# A minibinder against bacterial D,D-heptose 1,7-bisphosphate phosphatase

The target is D,D-heptose 1,7-bisphosphate phosphatase.

Target sequence: MRAIFLDKDGTLVENVPYNVNPALIELTWQAGQGLQLLKQLGYALIVVTNQPGVARGLFTEGALGPVEHRIAERLAQYGVTLDGFYYCPHSPDGVVGRYAIRCTCRKPMPGMLLRAAREHGIELAQSWMIGDILHDVEAGRRAGCRTVLIDNGNETEWKLSSLRAPHFTAPDLHAAASLIAEADAVQHSGAATT

Starting binder sequence: GVKEIIKKLVFYFFLVKRIIRKGLKLVEKGKFDKEEVEELIKQAKKGKQKFYDLMIAYPKEVAIKFKEAYVELVRGLRKLREEFAAQ

Computed backbone of the complex, before any changes:
Amino acid sequence: MRAIFLDKDGTLVENVPYNVNPALIELTWQAGQGLQLLKQLGYALIVVTNQPGVARGLFTEGALGPVEHRIAERLAQYGVTLDGFYYCPHSPDGVVGRYAIRCTCRKPMPGMLLRAAREHGIELAQSWMIGDILHDVEAGRRAGCRTVLIDNGNETEWKLSSLRAPHFTAPDLHAAASLIAEADAVQHSGAATT
Amino acid sequence: GVKEIIKKLVFYFFLVKRIIRKGLKLVEKGKFDKEEVEELIKQAKKGKQKFYDLMIAYPKEVAIKFKEAYVELVRGLRKLREEFAAQ
């Protein structure tokens, strides 16, 4: 099974800092259309999101349920269903003791992607990570995925390396999905030629 | 400080709203230079990003208070982009 791993804030939904109010959730420009195309290409859709607000005492893990539900409602208008929703509640600088740890699930570490791959039977080498900062690209590459960076102005630390070089850059999820569709078509065509 | 950041947030809030309003009026009239509306969208996106950057400079004190204002800019820009695309 192939998957698209999706960052949440700034990629799937507009990045509203530490927001858990469902009324303030807005899909990013053309996210619904982008995910429609990715589903049509046969990809599972899996959200992987850092949520350090839990460790920092700004909201509980339970507050993320209504957030996930609102996102599901908005995507249902496009006929899209998410296949997984993974979050990391940790940060070593947190104030809530059991979450104030160093972990392997917080991006840029690949733990959420690796866990989803085990639980869903995902072939990581045939999968993509899409995010709007280079930590997302790094998490994807560490997991063995191909990567797309959404260039929406949110990345301010442009320290490139082999693990932080995206395969593609796109302005939104629809453009990212189109690049993935094109890459799939070339892969099939290239297999037929020398 | 916080007071200076809030002053800049208020400035960019009204600047971006004015840009969006201008774009919506052009599209509503139906006689517009496509490149002019595209430039207004680009300017609104840039102003929204500056608002966001200022907002996160003080996450607890400023970002929490200005979440709704930020979402208003998001919604306004989406409306402009949707109406422009429908032309």

Nothing here is measured in a lab: structures and outcomes alike are computed predictions.

## Helix 3 and the target's loops

Given R75A and E82F together, the model expects much weaker binding than for the starting design, which remains the reference, the best design so far. Both mutations lie on binder helix 3. R75 forms a salt bridge with target E26 and a hydrogen bond to the backbone of target A23, while E82 rests against target W29. Alanine can make neither of arginine's polar interactions, a plausible cause of the drop. However, the candidate cannot be placed reliably on the target, and the effects of the two mutations cannot be separated.

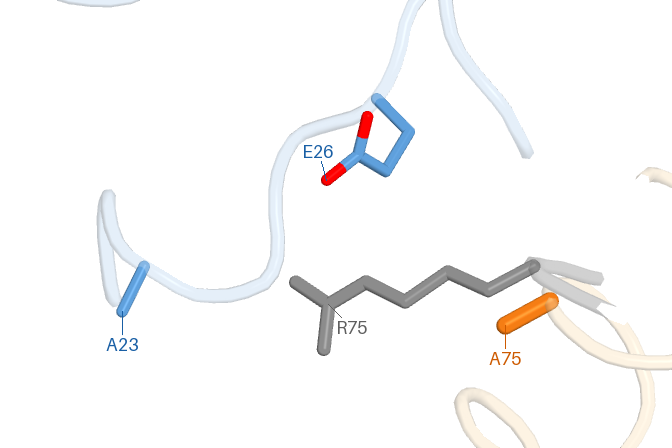
Binder mutation R75A near target A23 and E26, with the old side chain in gray, the new one in orange and target residues in blue. Dashes in these pictures mark polar contacts in a single prediction; the text follows the consensus of the predictions, so the two can differ.

Relative to the reference, K60P is predicted to bind better. The lysine, on helix 3, lies against target L58, whereas the proline meets target Y18. Proline's compact, rigid ring often sits well against an aromatic side chain, and may suit this spot better than a flexible, charged lysine. K60P is carried forward into the reference.

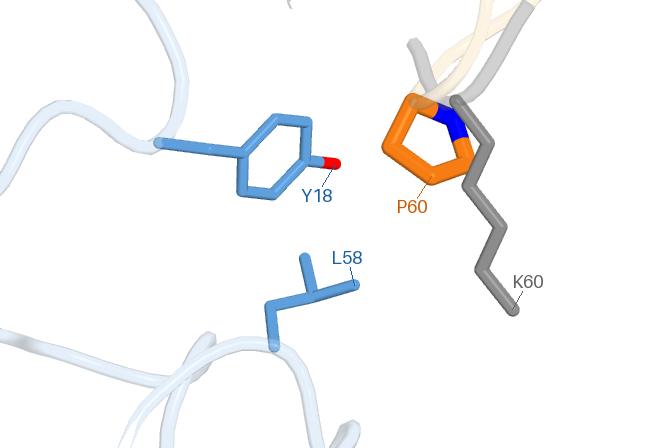
Binder mutation K60P with target Y18 and L58.

Judged against the reference, R78W confers about the same predicted binding. The arginine, farther along helix 3, donates a hydrogen bond to the backbone of target L27. Tryptophan gives up that bond and spreads across target L27, T28 and W29. The added packing may roughly repay the lost polar interaction. The reference keeps R78.

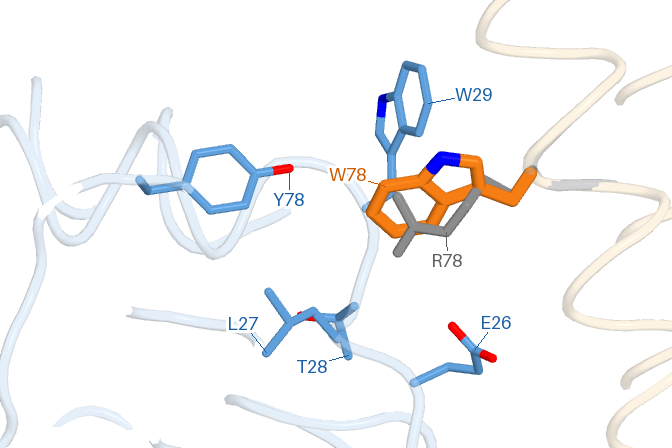
Binder mutation R78W with target residues including L27, T28 and W29.

## Helix 2 and the surface around target P17

The E38K candidate is likely on par with the reference in predicted binding. Position 38 is on binder helix 2, and neither glutamate nor lysine makes lasting contact with the target from there. That probably explains why even a charge reversal has so little effect. The mutation is not kept.

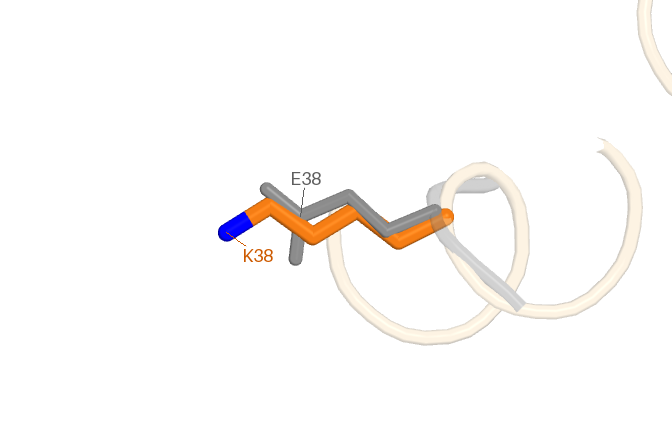
Binder mutation E38K, with no target residue near enough to draw.

In the computed comparison, K67L is predicted to weaken binding. K67, on helix 3, lays its hydrocarbon stem against target V16 and L24 and hydrogen-bonds to target N19. Leucine touches target V16 and P17 but has no polar tip. On helix 2, binder K48 also loses its salt bridge to target E14, and binder Y52 its packing against target N15. A branched, nonpolar side chain here may shift how the whole loop is held. K67 stays in the reference.

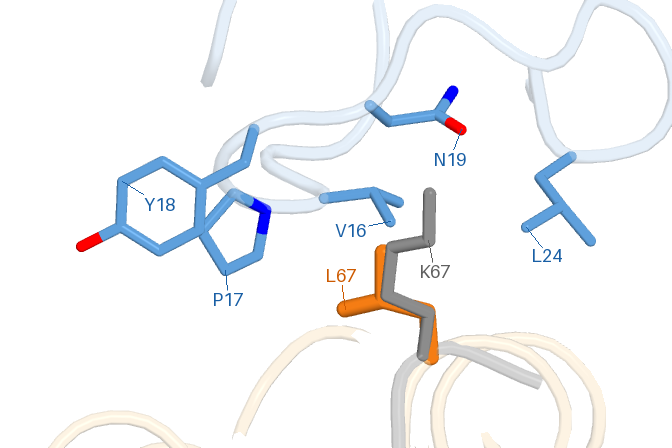
Binder mutation K67L with target V16, P17, Y18, N19 and L24.

With Y52H, the binder likely ranks above the reference in predicted affinity. Both rings reach from helix 2 to lie against target N15 and P17. Tyrosine hydrogen-bonds to N15, and histidine directs its bond to that residue's backbone. The shorter side chain may fit more comfortably against the loop, where the main chain offers a less mobile partner than a side chain does. Y52H joins K60P in the reference.

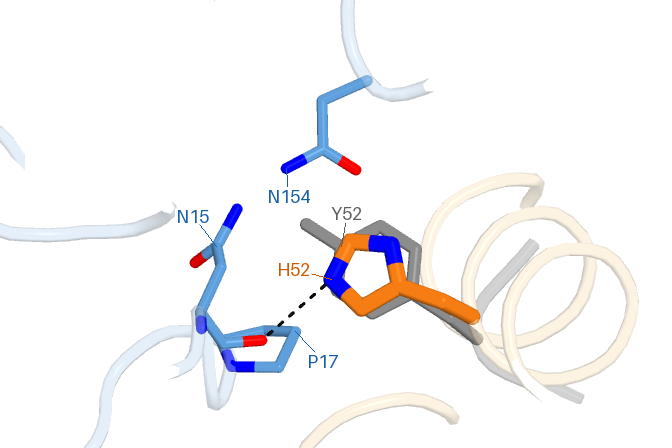
Binder mutation Y52H with target N15, P17 and N154.

## The middle of helix 3, near target L24 and E26

Given E68G, the model expects essentially unaltered binding. E68 leans on target L24, and glycine leaves no consistent contact in its place. A charged side chain against a leucine probably contributes little, so this contact appears dispensable. Glycine also tends to destabilize helices, though no cost is evident here. The reference keeps E68.

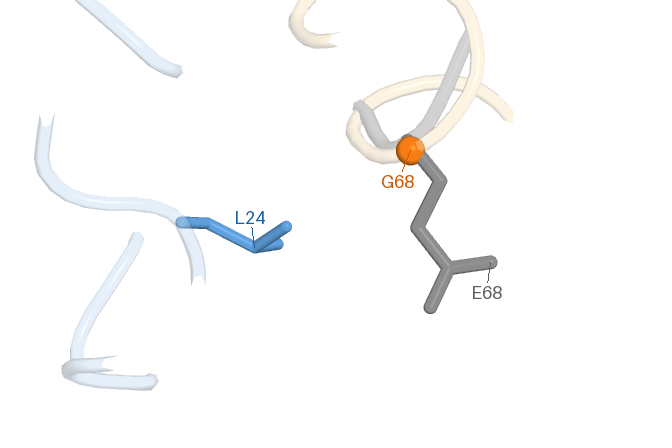
Binder mutation E68G beside target L24.

Relative to the reference, V74H is predicted to bind worse. The valine sits against target E14 and E26. Histidine retains those neighbors and adds hydrogen bonds to E14 and the backbone of target L27. Elsewhere, binder Y70 gains a hydrogen bond to E14, and binder K67 settles against target N19. These contacts do not explain the decline, although enclosing a larger polar ring could cost more than its bonds return. V74 is retained.

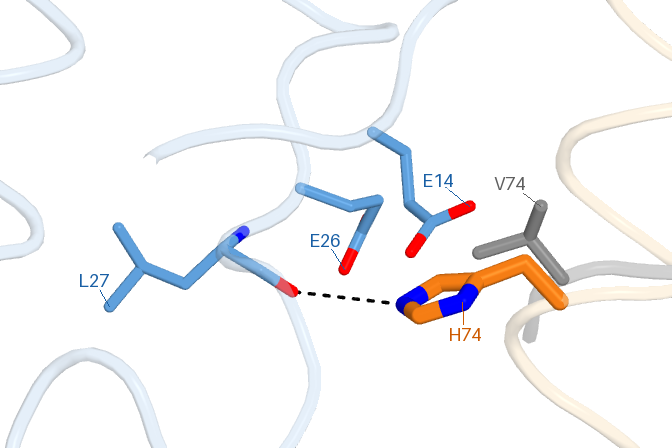
Binder mutation V74H with target E14, E26 and L27.

Judged against the reference, A63M with R75W confers greatly diminished binding in the model. Methionine extends position 63's contact from target P17 to Y18 as well. Tryptophan still touches target E26, but without arginine's salt bridge or its bond to the backbone of target A23. Binder Y70 gains contact with P17, while binder K48 loses its salt bridge to target E14 and binder Q49 parts from target G153 and N154.

This candidate and the earlier one lacking R75 both fare badly, which suggests that the arginine matters, though neither changes it alone. The reference is unchanged.

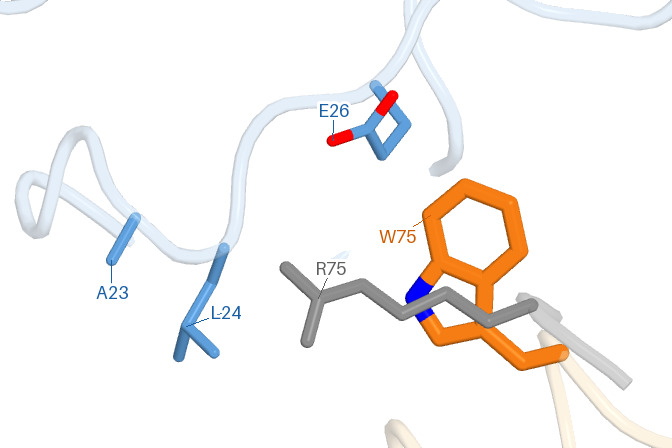
Binder mutation R75W with target A23, L24 and E26.

## Helix 2 and the early turns of helix 3

For K46E, modelled binding is about level with the reference. Neither the old lysine nor the new glutamate engages the target consistently from this helix 2 position. As at position 38, the charge seems to matter little without a partner across the interface. This candidate does not replace the reference.

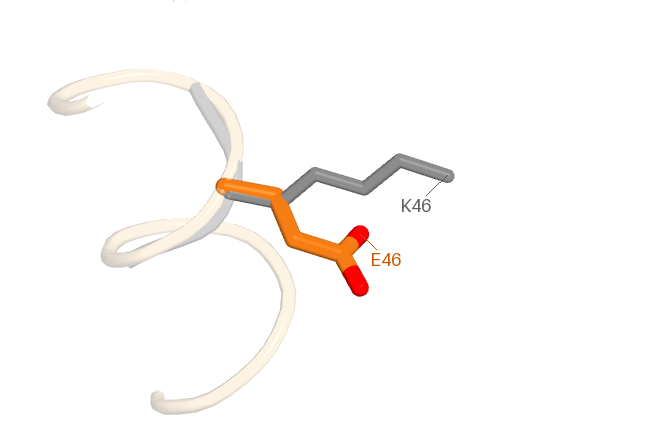
Binder mutation K46E, with no target residue within drawing range.

P60K together with A63L is predicted to weaken binding sharply. In the current reference, P60 nestles against target Y18 and L58, and the restored lysine holds on to neither. Leucine at 63 keeps alanine's contact with target P17 and also reaches Y18. Losing the proline probably accounts for some of the drop, given its earlier benefit. The bulkier leucine may crowd the loop too, but its share is unknown. Neither mutation is kept.

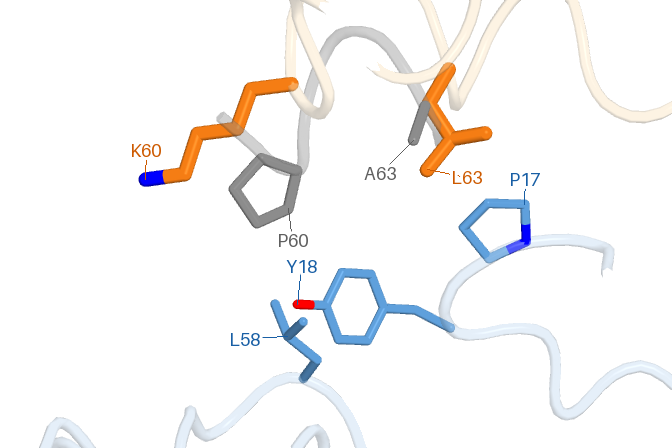
Binder mutations P60K and A63L with target P17, Y18 and L58.

With K67A, the binder is expected to rank alongside the reference. Alanine only grazes target V16 and L24 and cannot make lysine's hydrogen bond to target N19. Binder V71 also loses touch with V16. Lysine's contacts therefore seem to bring little net benefit, and the earlier leucine more likely suffers from its own shape than from the missing bond. The reference keeps K67.

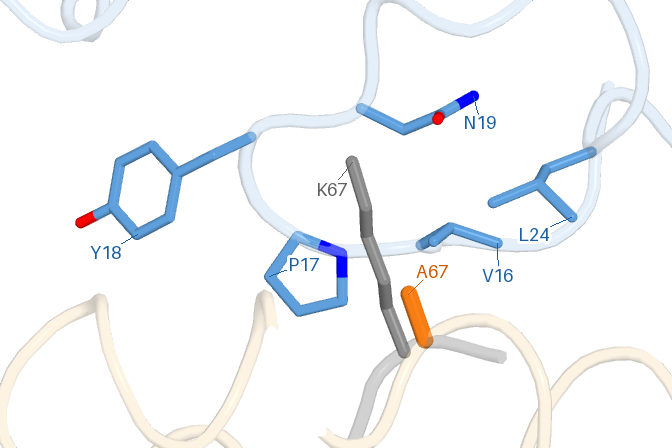
Binder mutation K67A with target V16, P17, Y18, N19 and L24.

Given A63E, the model expects little change in binding. Alanine touches target P17, whereas glutamate finds no regular partner, and the surrounding contacts rearrange. Hydrogen bonds appear from binder H52, K67 and Y70 to target N15, the P17 backbone and E14, respectively. Meanwhile, binder H52, P60 and K67 lose their respective packing against target P17, L58 and L24. The gains and losses may cancel, and A63 stays.

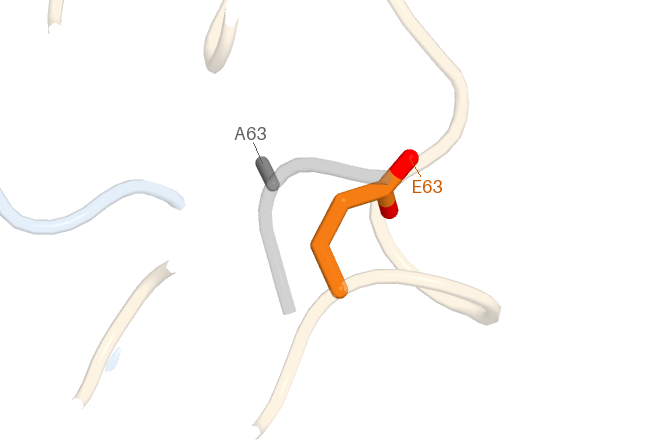
Binder mutation A63E, with the old binder laid onto the new pose and no target residue close enough to draw.

Relative to the reference, K46E with K67Q is predicted to bind better. Position 46 still makes no lasting target contact. Glutamine at 67 gives up lysine's contact with target L24 and its hydrogen bond to target N19. Instead it lies against target V16 and N19 and hydrogen-bonds to the backbone of target P17 and Y18, while binder A63 slips off P17.

Because K46E alone is neutral on the same reference, K67Q is the likely source of the gain. Its amide can both donate and accept hydrogen bonds, which suits a loop with exposed backbone. Both mutations are carried forward.

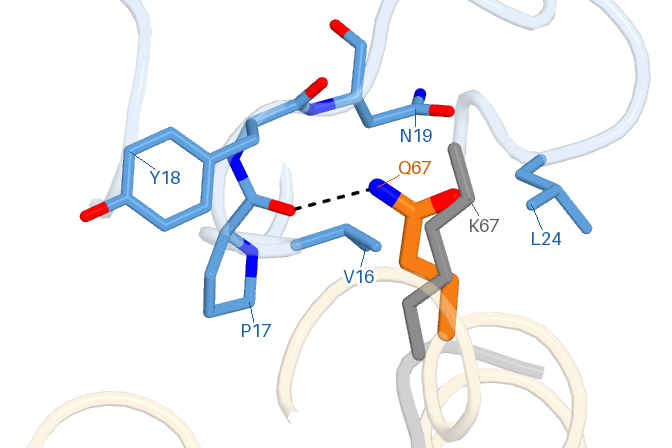
Binder mutation K67Q with target V16, P17, Y18, N19 and L24.

## Both helices around target N15 to Y18

Judged against this reference, M55R confers diminished predicted binding. Methionine and arginine both reach target P17 from helix 2. With arginine, binder H52 loses its packing against P17 and binder R78 its hydrogen bond to the backbone of target T28, although binder Y70 gains a bond to target E14. The nonpolar proline ring offers nothing to a charged group, so methionine is plausibly the better neighbor. M55 is retained.

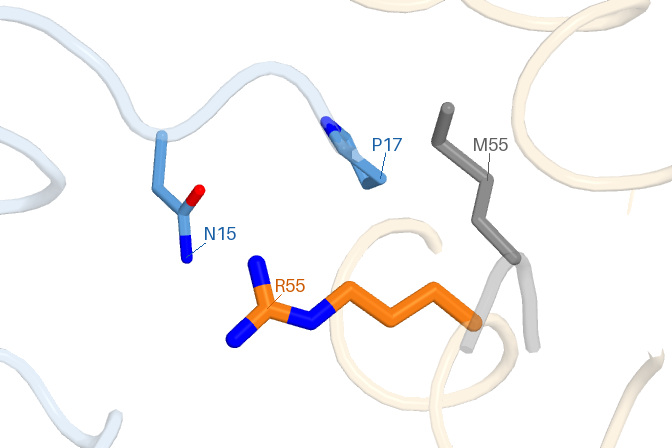
Binder mutation M55R with target N15 and P17.

The candidate carrying H52L and V71N is modelled as a much looser binder than the reference. Leucine at 52 still meets target P17 but loses both the packing and the backbone hydrogen bond at target N15. Asparagine at 71, on helix 3, keeps target L24 but loses target V16, placing a polar amide where valine matches nonpolar neighbors. Binder Q67 also loses contact with target N19, and binder R78 its bond to the target T28 backbone. Either mutation could be responsible, and neither is kept.

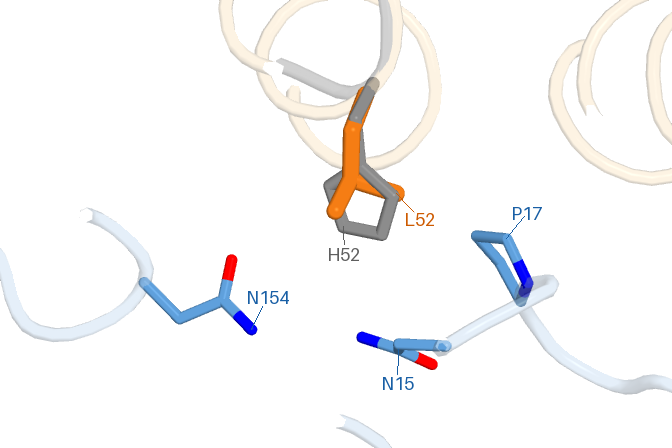
Binder mutation H52L with target N15, P17 and N154.

In the computed comparison, P60F with R81Q is predicted to weaken binding. The mutations lie at opposite ends of helix 3 and keep their old partners: target Y18 and L58 for position 60, and target W29 for position 81. Binder R78 gains contact with W29, but binder A63 loses Y18 and binder Q67 loses target N19. The larger phenylalanine may hold the helix away from that loop, although an effect of R81Q cannot be excluded. The reference stands.

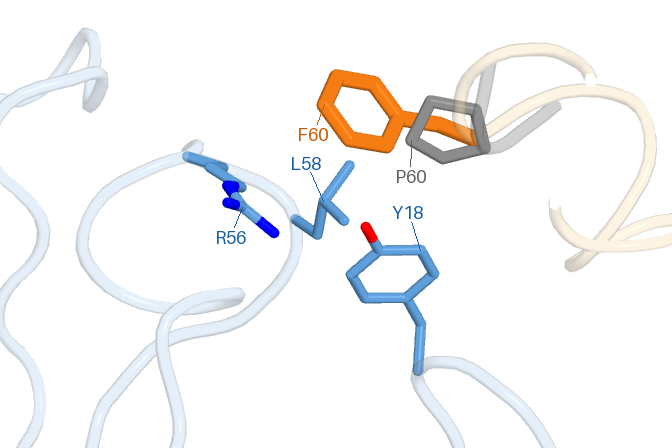
Binder mutation P60F with target Y18, R56 and L58.

## The whole interface

The best design overall carries K46E, Y52H, K60P and K67Q. It is predicted to bind far better than the starting design, and its interface is modelled with confidence.

Final binder sequence: GVKEIIKKLVFYFFLVKRIIRKGLKLVEKGKFDKEEVEELIKQAKEGKQKFHDLMIAYPPEVAIKFQEAYVELVRGLRKLREEFAAQ

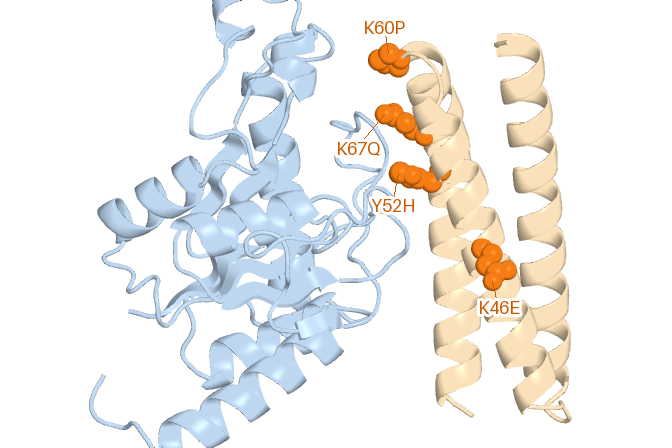
The whole final complex, with the target in pale blue, the binder in pale orange and the side chains that differ from the start as orange spheres.

The predictions favor a binder whose helices 2 and 3 fit closely against the target's loops and hydrogen-bond to their backbone. Around target N15 to N19, that means histidine at binder position 52 and glutamine at 67, with a compact proline at 60 against target Y18 and L58. Nonpolar side chains support these contacts: methionine is preferred to arginine at 55, and valine to histidine at 74. Valine at 71 also looks suitable, though it is changed only in a pair.

Along the neighboring surface, the predictions favor keeping binder R75 against target E26 and A23, again on evidence from paired mutations. Binder K48 pairs with target E14 but is never varied. Binder position 78 accepts arginine or tryptophan, 68 tolerates glycine, and charge reversals at 38 and 46 make little difference.

The choices to avoid are leucine at 67, arginine at 55 and histidine at 74. Bulky nonpolar residues at 60 or 63 also deserve caution, as they appear only in double mutants with weaker predicted binding. Extra contacts alone do not ensure a gain: the predictions favor side chains whose size and polarity match the stretch of loop they face.